The target is the GGDEF domain of the probable diguanylate cyclase DgcF from Escherichia coli O157:H7.

Target sequence: QHLTVMLLDIDYFKSINDNYGHECGDKVLSVFARHIQKIVGDKGLVARMGGEEFAVAVPSVNPVDGLLMAEKIRKGVELQPFTWQQKTLYLTVSIGVGSGRASYRTLTDDFNKLMVEADTCLYRSKKDGRNRTSTMRY

Starting nanobody, numbered sequentially along the chain: QLQLVESGGGLVQAGGSMRLSCAASGSTNVFFMGWHRQAPGKQRELVAAIMATGLIYDDSVKGRFTISRDNTKNTVYLQMNSLKVEDTAVYYCARLHFAGFRFKFYWGQGTQVTVSS

Predicted complex (target, then binder):
Amino acid sequence: QHLTVMLLDIDYFKSINDNYGHECGDKVLSVFARHIQKIVGDKGLVARMGGEEFAVAVPSVNPVDGLLMAEKIRKGVELQPFTWQQKTLYLTVSIGVGSGRASYRTLTDDFNKLMVEADTCLYRSKKDGRNRTSTMRY
Amino acid sequence: QLQLVESGGGLVQAGGSMRLSCAASGSTNVFFMGWHRQAPGKQRELVAAIMATGLIYDDSVKGRFTISRDNTKNTVYLQMNSLKVEDTAVYYCARLHFAGFRFKFYWGQGTQVTVSS
């Protein structure tokens, strides 16, 4: 059994609030949440961590499927413009991915380890220029 | 809010069968769900669980119990066959889910299963 954990953070979200107001920011969060939920669907769990950060946990038979899902989320955000009061905004998201073997009996510990990994990778995605997905292997 | 509702318990003769159900309200799937049980005076122990495609059974129930799911109803089932008096316990539905940056167990209220000789 494998588990993929993703941490996702909307790029430059403070600037959206600063330039377009908190109502726009709230709408962005809502659209983003629906986008993640649509792609994840019945394949995993989604939670909002707070602010502009989201988490996904996907059980899978291999880590490649989890990485492909993360890239589908990222590309979908990049390719679908957001409209606010007759203006078009282009959003991106940075993603950190932790992936590894997991078991129900040890799932709490497995999850916590992968969450730390995902957090480290999310930091790397932001530092490396945002709008990207990072894993420990790359 | 995530809630787990068990049903299907009751009294059954040894050698009989029973099916437990657990519905997860407030959720769109049944990942990381399982059944635990607690006999009088004993600690709660894992019976069977689902993690994606992998099924997990305690050795004491292998070959007799089957865990299954219906994702369209967000429901997990435990089919218990060849029941023994020692299977008597309160059976709890459990789920691991986000609690902030961690996973935690969420528990149902429990359903009594009593196996008479």

All structures here are computed, and the binding outcomes are predictions that have not been tested by experiment.

## Variant 1: H97Y

His97, in the binder's CDR3, rests against target Leu45. Is the predicted effect of H97Y on affinity positive, negative, or null?

Strongly negative. The variant has no reliable modeled placement on the target, so its contacts cannot be read. Tyrosine may be too large for the space histidine occupies. The starting design remains the current lead.

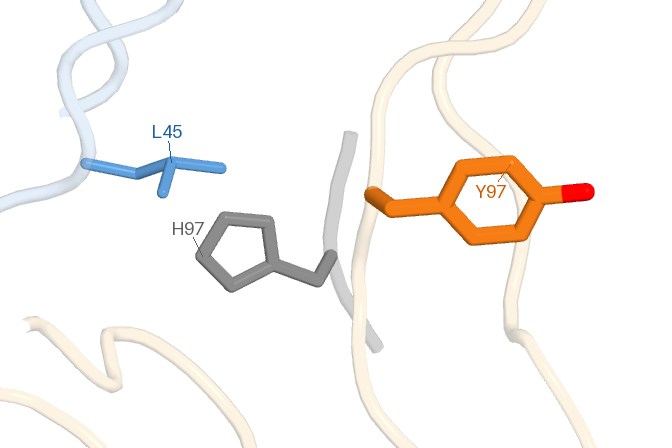
H97Y beside target Leu45, with the old side chain in gray, the new one in orange and the target residue in blue. In every panel, a dashed line is a polar contact in that particular model; a bond that most other predictions lack is treated as absent in the text.

## Variant 2: F101Y

Phe101 of CDR3 sits among target Leu7, Met49, Glu53 and Met115. Is the F101Y variant expected to outperform the current lead at binding?

Yes, it is predicted to outperform. Tyr101 keeps all these neighbors and adds a hydrogen bond to Glu53. Tyrosine probably suits this mixed patch because its ring covers the nonpolar side chains while its hydroxyl reaches the carboxylate. F101Y is carried forward in the current lead.

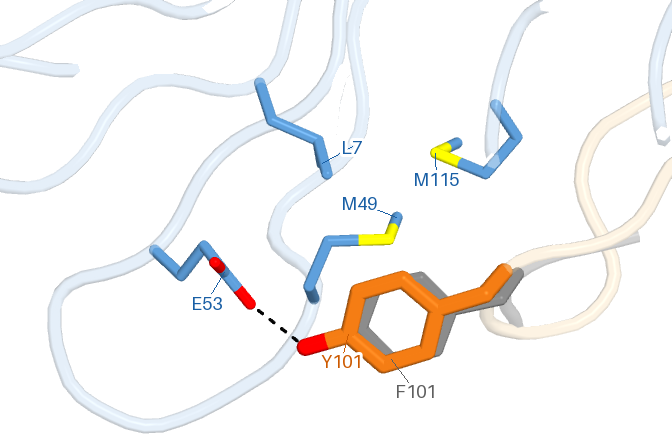
F101Y among target Leu7, Met49, Glu53 and Met115.

## Variant 3: F105D

Phe105 of CDR3 leans on target Tyr104. Is predicted binding preserved, improved, or reduced following F105D?

Greatly reduced, and no dependable model of the complex emerges. A short, charged aspartate is probably a poor replacement for a ring lying against another aromatic ring. The substitution is dropped.

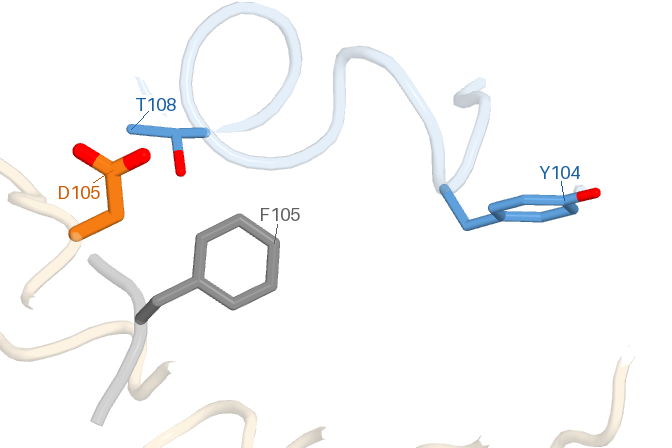
F105D with target Tyr104 and Thr108.

## Variant 4: A52V and F103L

Ala52 of CDR2 touches target Pro59, while Phe103 of CDR3 meets target Ala57, Leu107 and Phe111. Say we put A52V and F103L into the binder. Gain, loss, or no real change in predicted binding?

A large loss, so the pair is discarded. Val52 reaches target Lys43 as well as Pro59, and Leu103 keeps only Phe111. Despite some new contacts elsewhere, binder Leu96 leaves target Tyr104 and binder His97 leaves target Leu45. This variant alone cannot show which substitution is responsible.

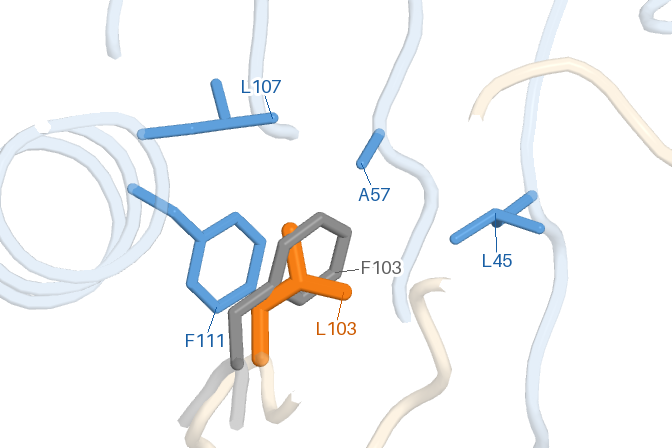
F103L with target Leu45, Ala57, Leu107 and Phe111.

## Variant 5: M33Q and M51F

Met33 of CDR1 only grazes target Tyr104, whereas Met51 of CDR2 fits against target Gln1, Ala102, Ser103 and Leu107. Should you prioritize M33Q with M51F when choosing binders to make?

No, deprioritize the pair, since predicted binding falls sharply. The binder cannot be placed with confidence. A rigid ring may not fit where flexible methionine does, or polar glutamine may disturb the nanobody's own packing, but the two effects cannot be separated.

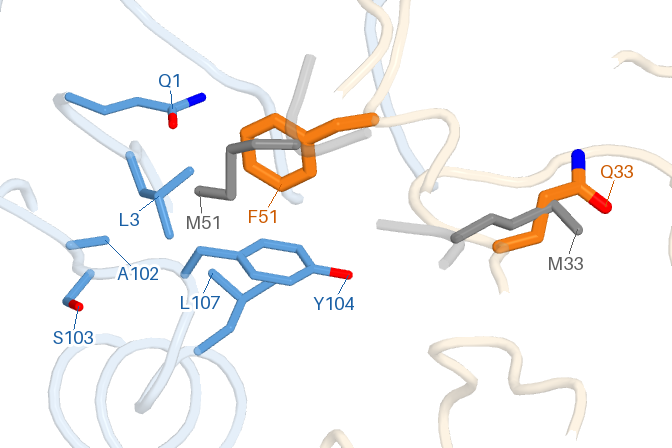
M51F and M33Q with target Gln1, Ala102, Ser103, Tyr104 and Leu107.

## Variant 6: A52V

Binder Ala52 sits against target Pro59. Is the computed effect of A52V alone on affinity positive, negative, or null?

Strongly negative, and alanine stays. Val52 again touches target Lys43 and Pro59, while binder Phe31 loses target Lys43 and Gly44. The branched side chain seems to crowd a close fit and displace its neighbors. A52V could therefore account for the loss in variant 4 by itself.

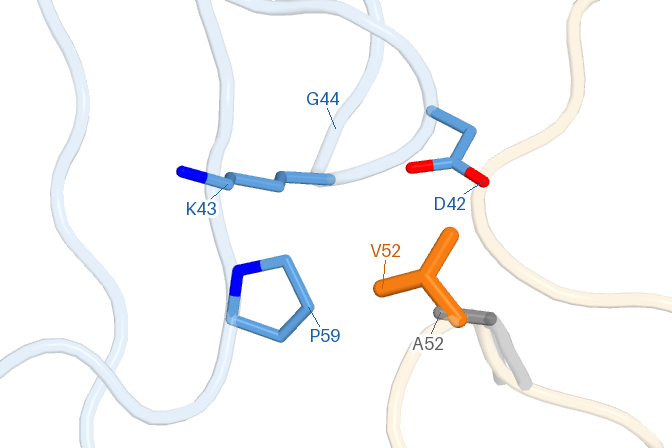
A52V near target Asp42, Lys43, Gly44 and Pro59, with the old binder laid onto the new pose.

## Variant 7: F98L

Phe98 of CDR3 nestles among target Leu45, Val46, Ala47, Ala55, Val56, Ala57 and Phe111. Does the F98L variant outperform the current lead in modeled binding?

No, it underperforms and is set aside. The binder shifts, leaving Leu98 against target Leu45, Met49 and Met115, and binder Phe32 loses target Leu45 and Pro59. The small alanines on the target's strands probably leave a hollow that a broad ring fills better than leucine does.

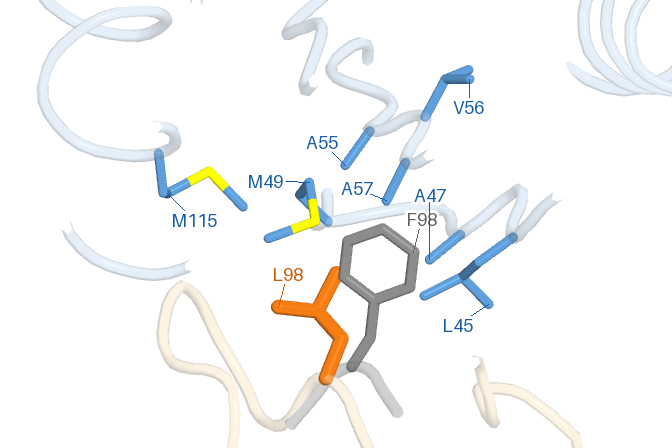
F98L with target Leu45, Ala47, Met49, Ala55, Val56, Ala57 and Met115.

## Variant 8: F31L and F105D

Phe31 of CDR1 lies along target Asp42, Lys43, Gly44 and Pro59, and binder Phe105 contacts target Tyr104. Is modeled binding preserved, improved, or reduced following F31L with F105D?

Greatly reduced, so the current lead stands. Leu31 meets target Gly44, Leu45, Ala57 and Phe111. Asp105 forms a hydrogen bond to target Thr108, but the one between binder His36 and target Tyr104 disappears. F105D is damaging alone, making it the likelier cause and leaving the effect of F31L unresolved.

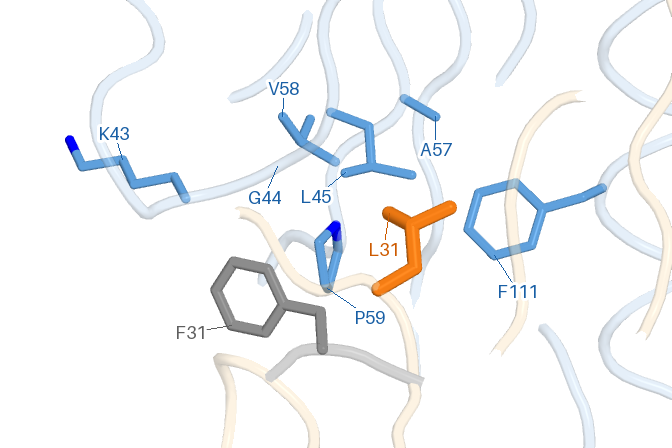
F31L with target Lys43, Gly44, Leu45, Ala57, Pro59 and Phe111.

## Variant 9: G54Q

Gly54 of CDR2 has no consistent contact with the target. Say we introduce G54Q. Gain, loss, or no real change in expected binding?

A loss, so glycine stays. Gln54 merely brushes target Gln1. Contacts rearrange elsewhere, with binder Phe32 leaving target Pro59 and binder Leu96 leaving target Tyr104. Glycine may permit a backbone turn that glutamine strains, although the contacts do not establish this.

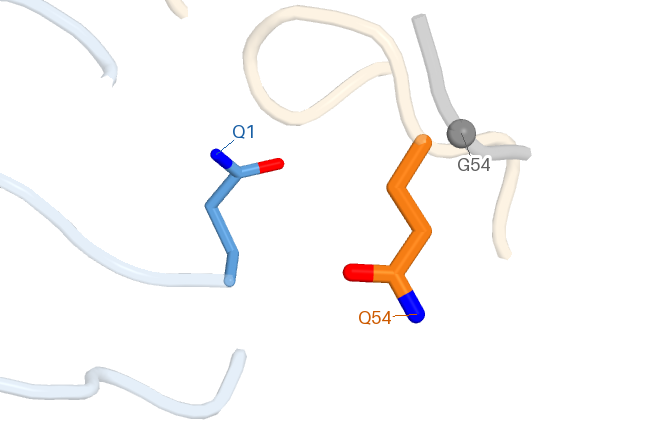
G54Q beside target Gln1.

## Variant 10: G100A and Y101K

In CDR3, Gly100 skims target Met49, and Tyr101 contacts target Leu7, Met49 and Met115 while hydrogen bonding to Glu53. Should G100A with Y101K be a priority to make?

No, predicted binding falls steeply, and the model finds no convincing arrangement. Lysine might seem a natural partner for Glu53, but it gives up the ring that covers the surrounding nonpolar residues. Alanine may also restrict the loop, and either substitution could be responsible.

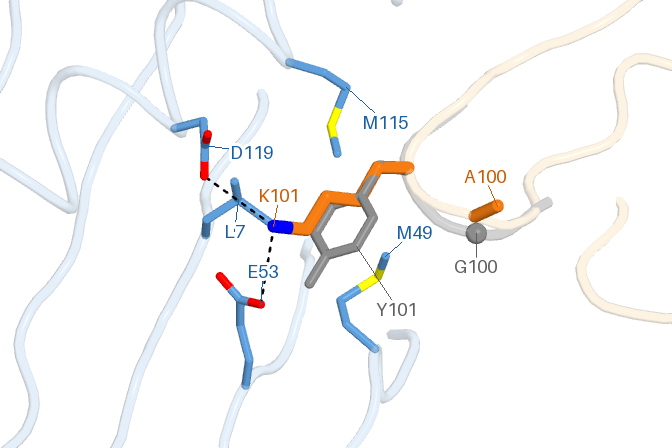
Y101K and G100A with target Leu7, Met49, Glu53, Met115 and Asp119.

## Variant 11: F32S and F103L

Phe32 of CDR1 bridges target Leu45, Pro59 and Leu107, and binder Phe103 touches target Ala57, Leu107 and Phe111. Is the predicted effect of F32S with F103L on affinity positive, negative, or null?

Strongly negative, and the pair is dropped. Ser32 makes only glancing contact with target Tyr104, Leu103 retains just Phe111, and binder His36 loses its hydrogen bond to Tyr104. Removing the nonpolar bridge at position 32 is a plausible cause, though it is not isolated here.

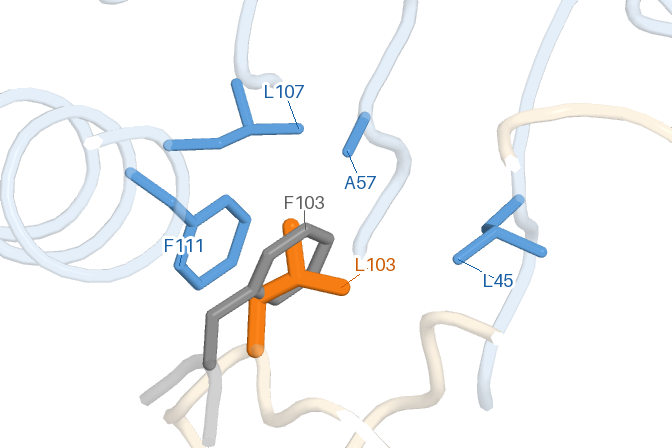
F103L near target Leu45, Ala57, Leu107 and Phe111.

## Variant 12: F31H

Binder Phe31 covers target Pro59 and the loop residues Asp42, Lys43 and Gly44. Is the F31H variant predicted to outperform the current lead at binding?

No, it underperforms by a wide margin and is not kept. His31 contacts only Asp42, forming a hydrogen bond to its backbone, and binder His97 loses target Leu45. The new polar bond apparently cannot make up for a nonpolar side chain spanning the loop and Pro59.

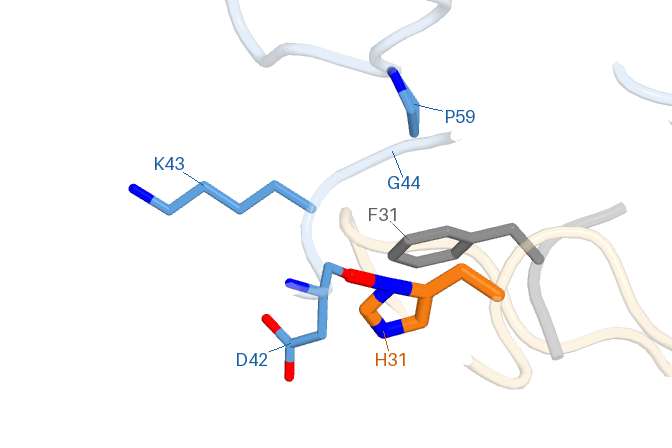
F31H with target Asp42, Lys43, Gly44 and Pro59.

## Variant 13: L96M and R102W

In CDR3, Leu96 rests on target Tyr104 and Leu107, while Arg102 lightly touches target Phe111 and Asn112. Is computed binding preserved, improved, or reduced following L96M with R102W?

Reduced, leaving the current lead unchanged. Met96 keeps Leu107 but trades Tyr104 for target Thr108, and Trp102 settles against Asn112. Binder Leu46 also loses target Arg105. A looser hold on the Tyr104 loop may explain the result, but neither substitution is tested alone.

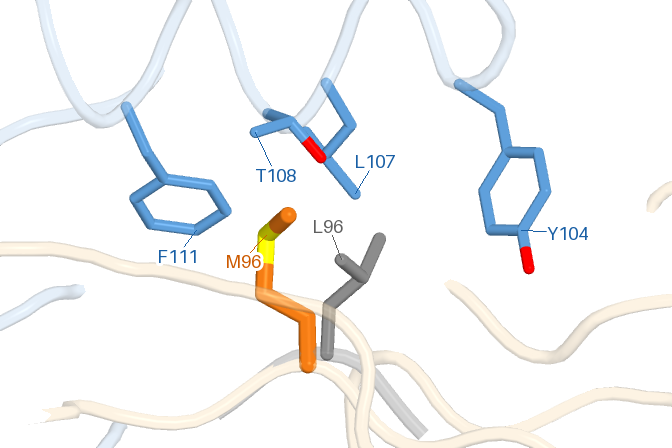
L96M with target Tyr104, Leu107, Thr108 and Phe111.

## Variant 14: R95Y

Arg95 of CDR3 makes only marginal contact with target Leu45. Say we build in R95Y. Gain, loss, or no real change in predicted binding?

A large loss, so arginine stays. Tyr95 finds no lasting partner on the target and the binder shifts, with its Phe31 leaving target Lys43 and Gly44 and its Phe32 leaving Leu45. Direct contacts at position 95 do not explain this, and arginine may instead support the shape of the binding loops.

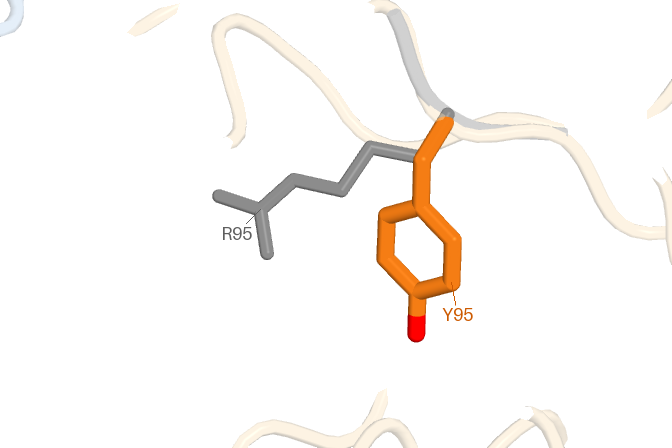
R95Y, with the old binder laid onto the new pose and no target residue close enough to draw.

## Variant 15: F31L and F103L

Binder Phe31 contacts target Asp42, Lys43, Gly44 and Pro59, and binder Phe103 contacts target Ala57, Leu107 and Phe111. Should you prioritize F31L with F103L?

Yes, predicted binding rises, and both join F101Y in the current lead. Leu31 keeps Lys43, Gly44 and Pro59 and adds target Leu45, while binder Asn29 picks up Asp42. Leu103 holds Leu107 and Phe111.

The smaller, still nonpolar side chains may seat more comfortably, though neither can be credited separately. Each previously appears beside a substitution that is damaging alone (A52V, F105D) or plausibly so (F32S), which shows how a poor pair can hide a usable change.

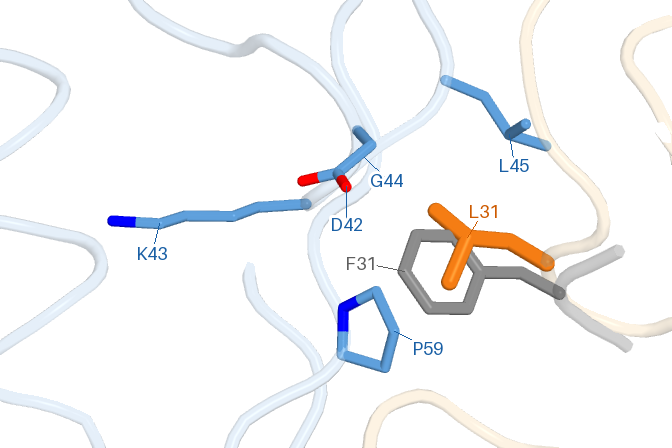
F31L with target Asp42, Lys43, Gly44, Leu45 and Pro59.

## Variant 16: F32G

Binder Phe32 still spans target Leu45, Pro59 and Leu107. Is the expected effect of F32G on affinity positive, negative, or null?

Strongly negative, and phenylalanine stays. Gly32 has no stable contact with the target, and binder Asn29 loses its hydrogen bond to the backbone of target Gly44. Together with variant 11, this suggests that the ring both covers a nonpolar patch and positions CDR1.

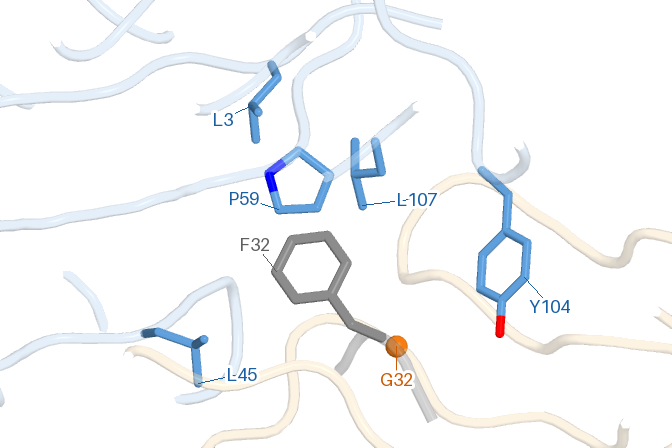
F32G with target Leu3, Leu45, Pro59, Tyr104 and Leu107.

## Variant 17: A52V and G54Q

Binder Ala52 touches target Pro59, and binder Gly54 now just reaches target Gln1. Does the variant with A52V and G54Q outperform the current lead in predicted binding?

No, it falls far short. Val52 meets target Lys43, Gly44 and Pro59, and Gln54 hydrogen bonds to target Gln1 and Ser60. However, the binder shifts and its Asn29 loses both target Asp42 and the bond to Gly44. Each substitution is unfavorable alone, and the new bonds apparently do not repay the displacement.

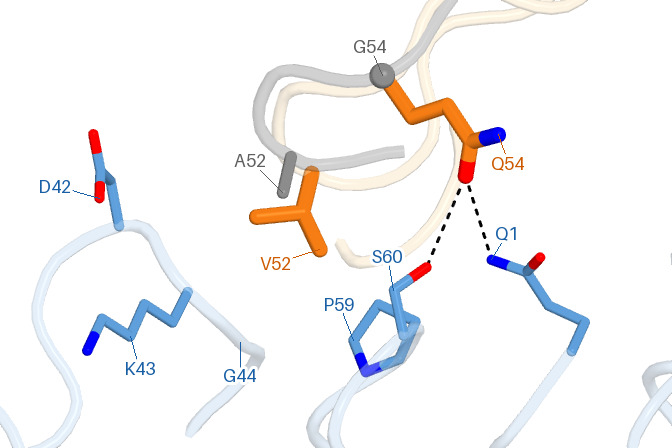
A52V and G54Q near target Gln1, Lys43, Gly44, Pro59 and Ser60, with the old binder laid onto the new pose.

## The final design

The best design overall is variant 15, carrying F31L, F101Y and F103L. It is predicted to bind far better than the starting nanobody, and its interface is modeled with confidence.

Final sequence: QLQLVESGGGLVQAGGSMRLSCAASGSTNVLFMGWHRQAPGKQRELVAAIMATGLIYDDSVKGRFTISRDNTKNTVYLQMNSLKVEDTAVYYCARLHFAGYRLKFYWGQGTQVTVSS

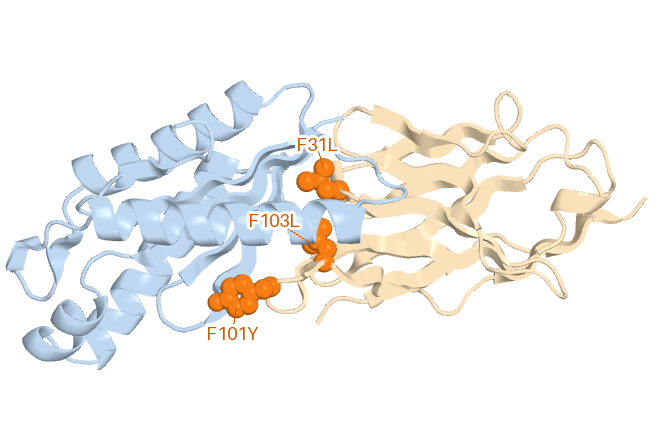
The final complex, with the target in pale blue, the binder in pale orange and the side chains that differ from the start as orange spheres.

## What this target wants from a binder

The predictions favor nonpolar coverage of the target surface around Leu45, Pro59, Leu107 and Phe111. Binder Phe32 and Phe98 are central to it, and both fare better than the smaller replacements tried. Leucines at binder positions 31 and 103 are favored as a pair. At position 101, tyrosine combines ring packing with a hydrogen bond to target Glu53.

Target Tyr104 is a second focus, surrounded by binder Leu46, Ala49, Met51, Ile56, Leu96 and Phe105 and hydrogen bonded to framework His36. The final model also links binder Asn29 to the backbone of target Gly44, and binder Asp58 to target Arg105 through a salt bridge, although no substitution tests these polar residues.

The predictions argue against added bulk at binder Ala52 and Gly54, histidine at 31, aspartate at 105, and tyrosine in place of Arg95 or His97. They favor a new hydrogen bond when the existing packing survives, and disfavor one that comes at its expense.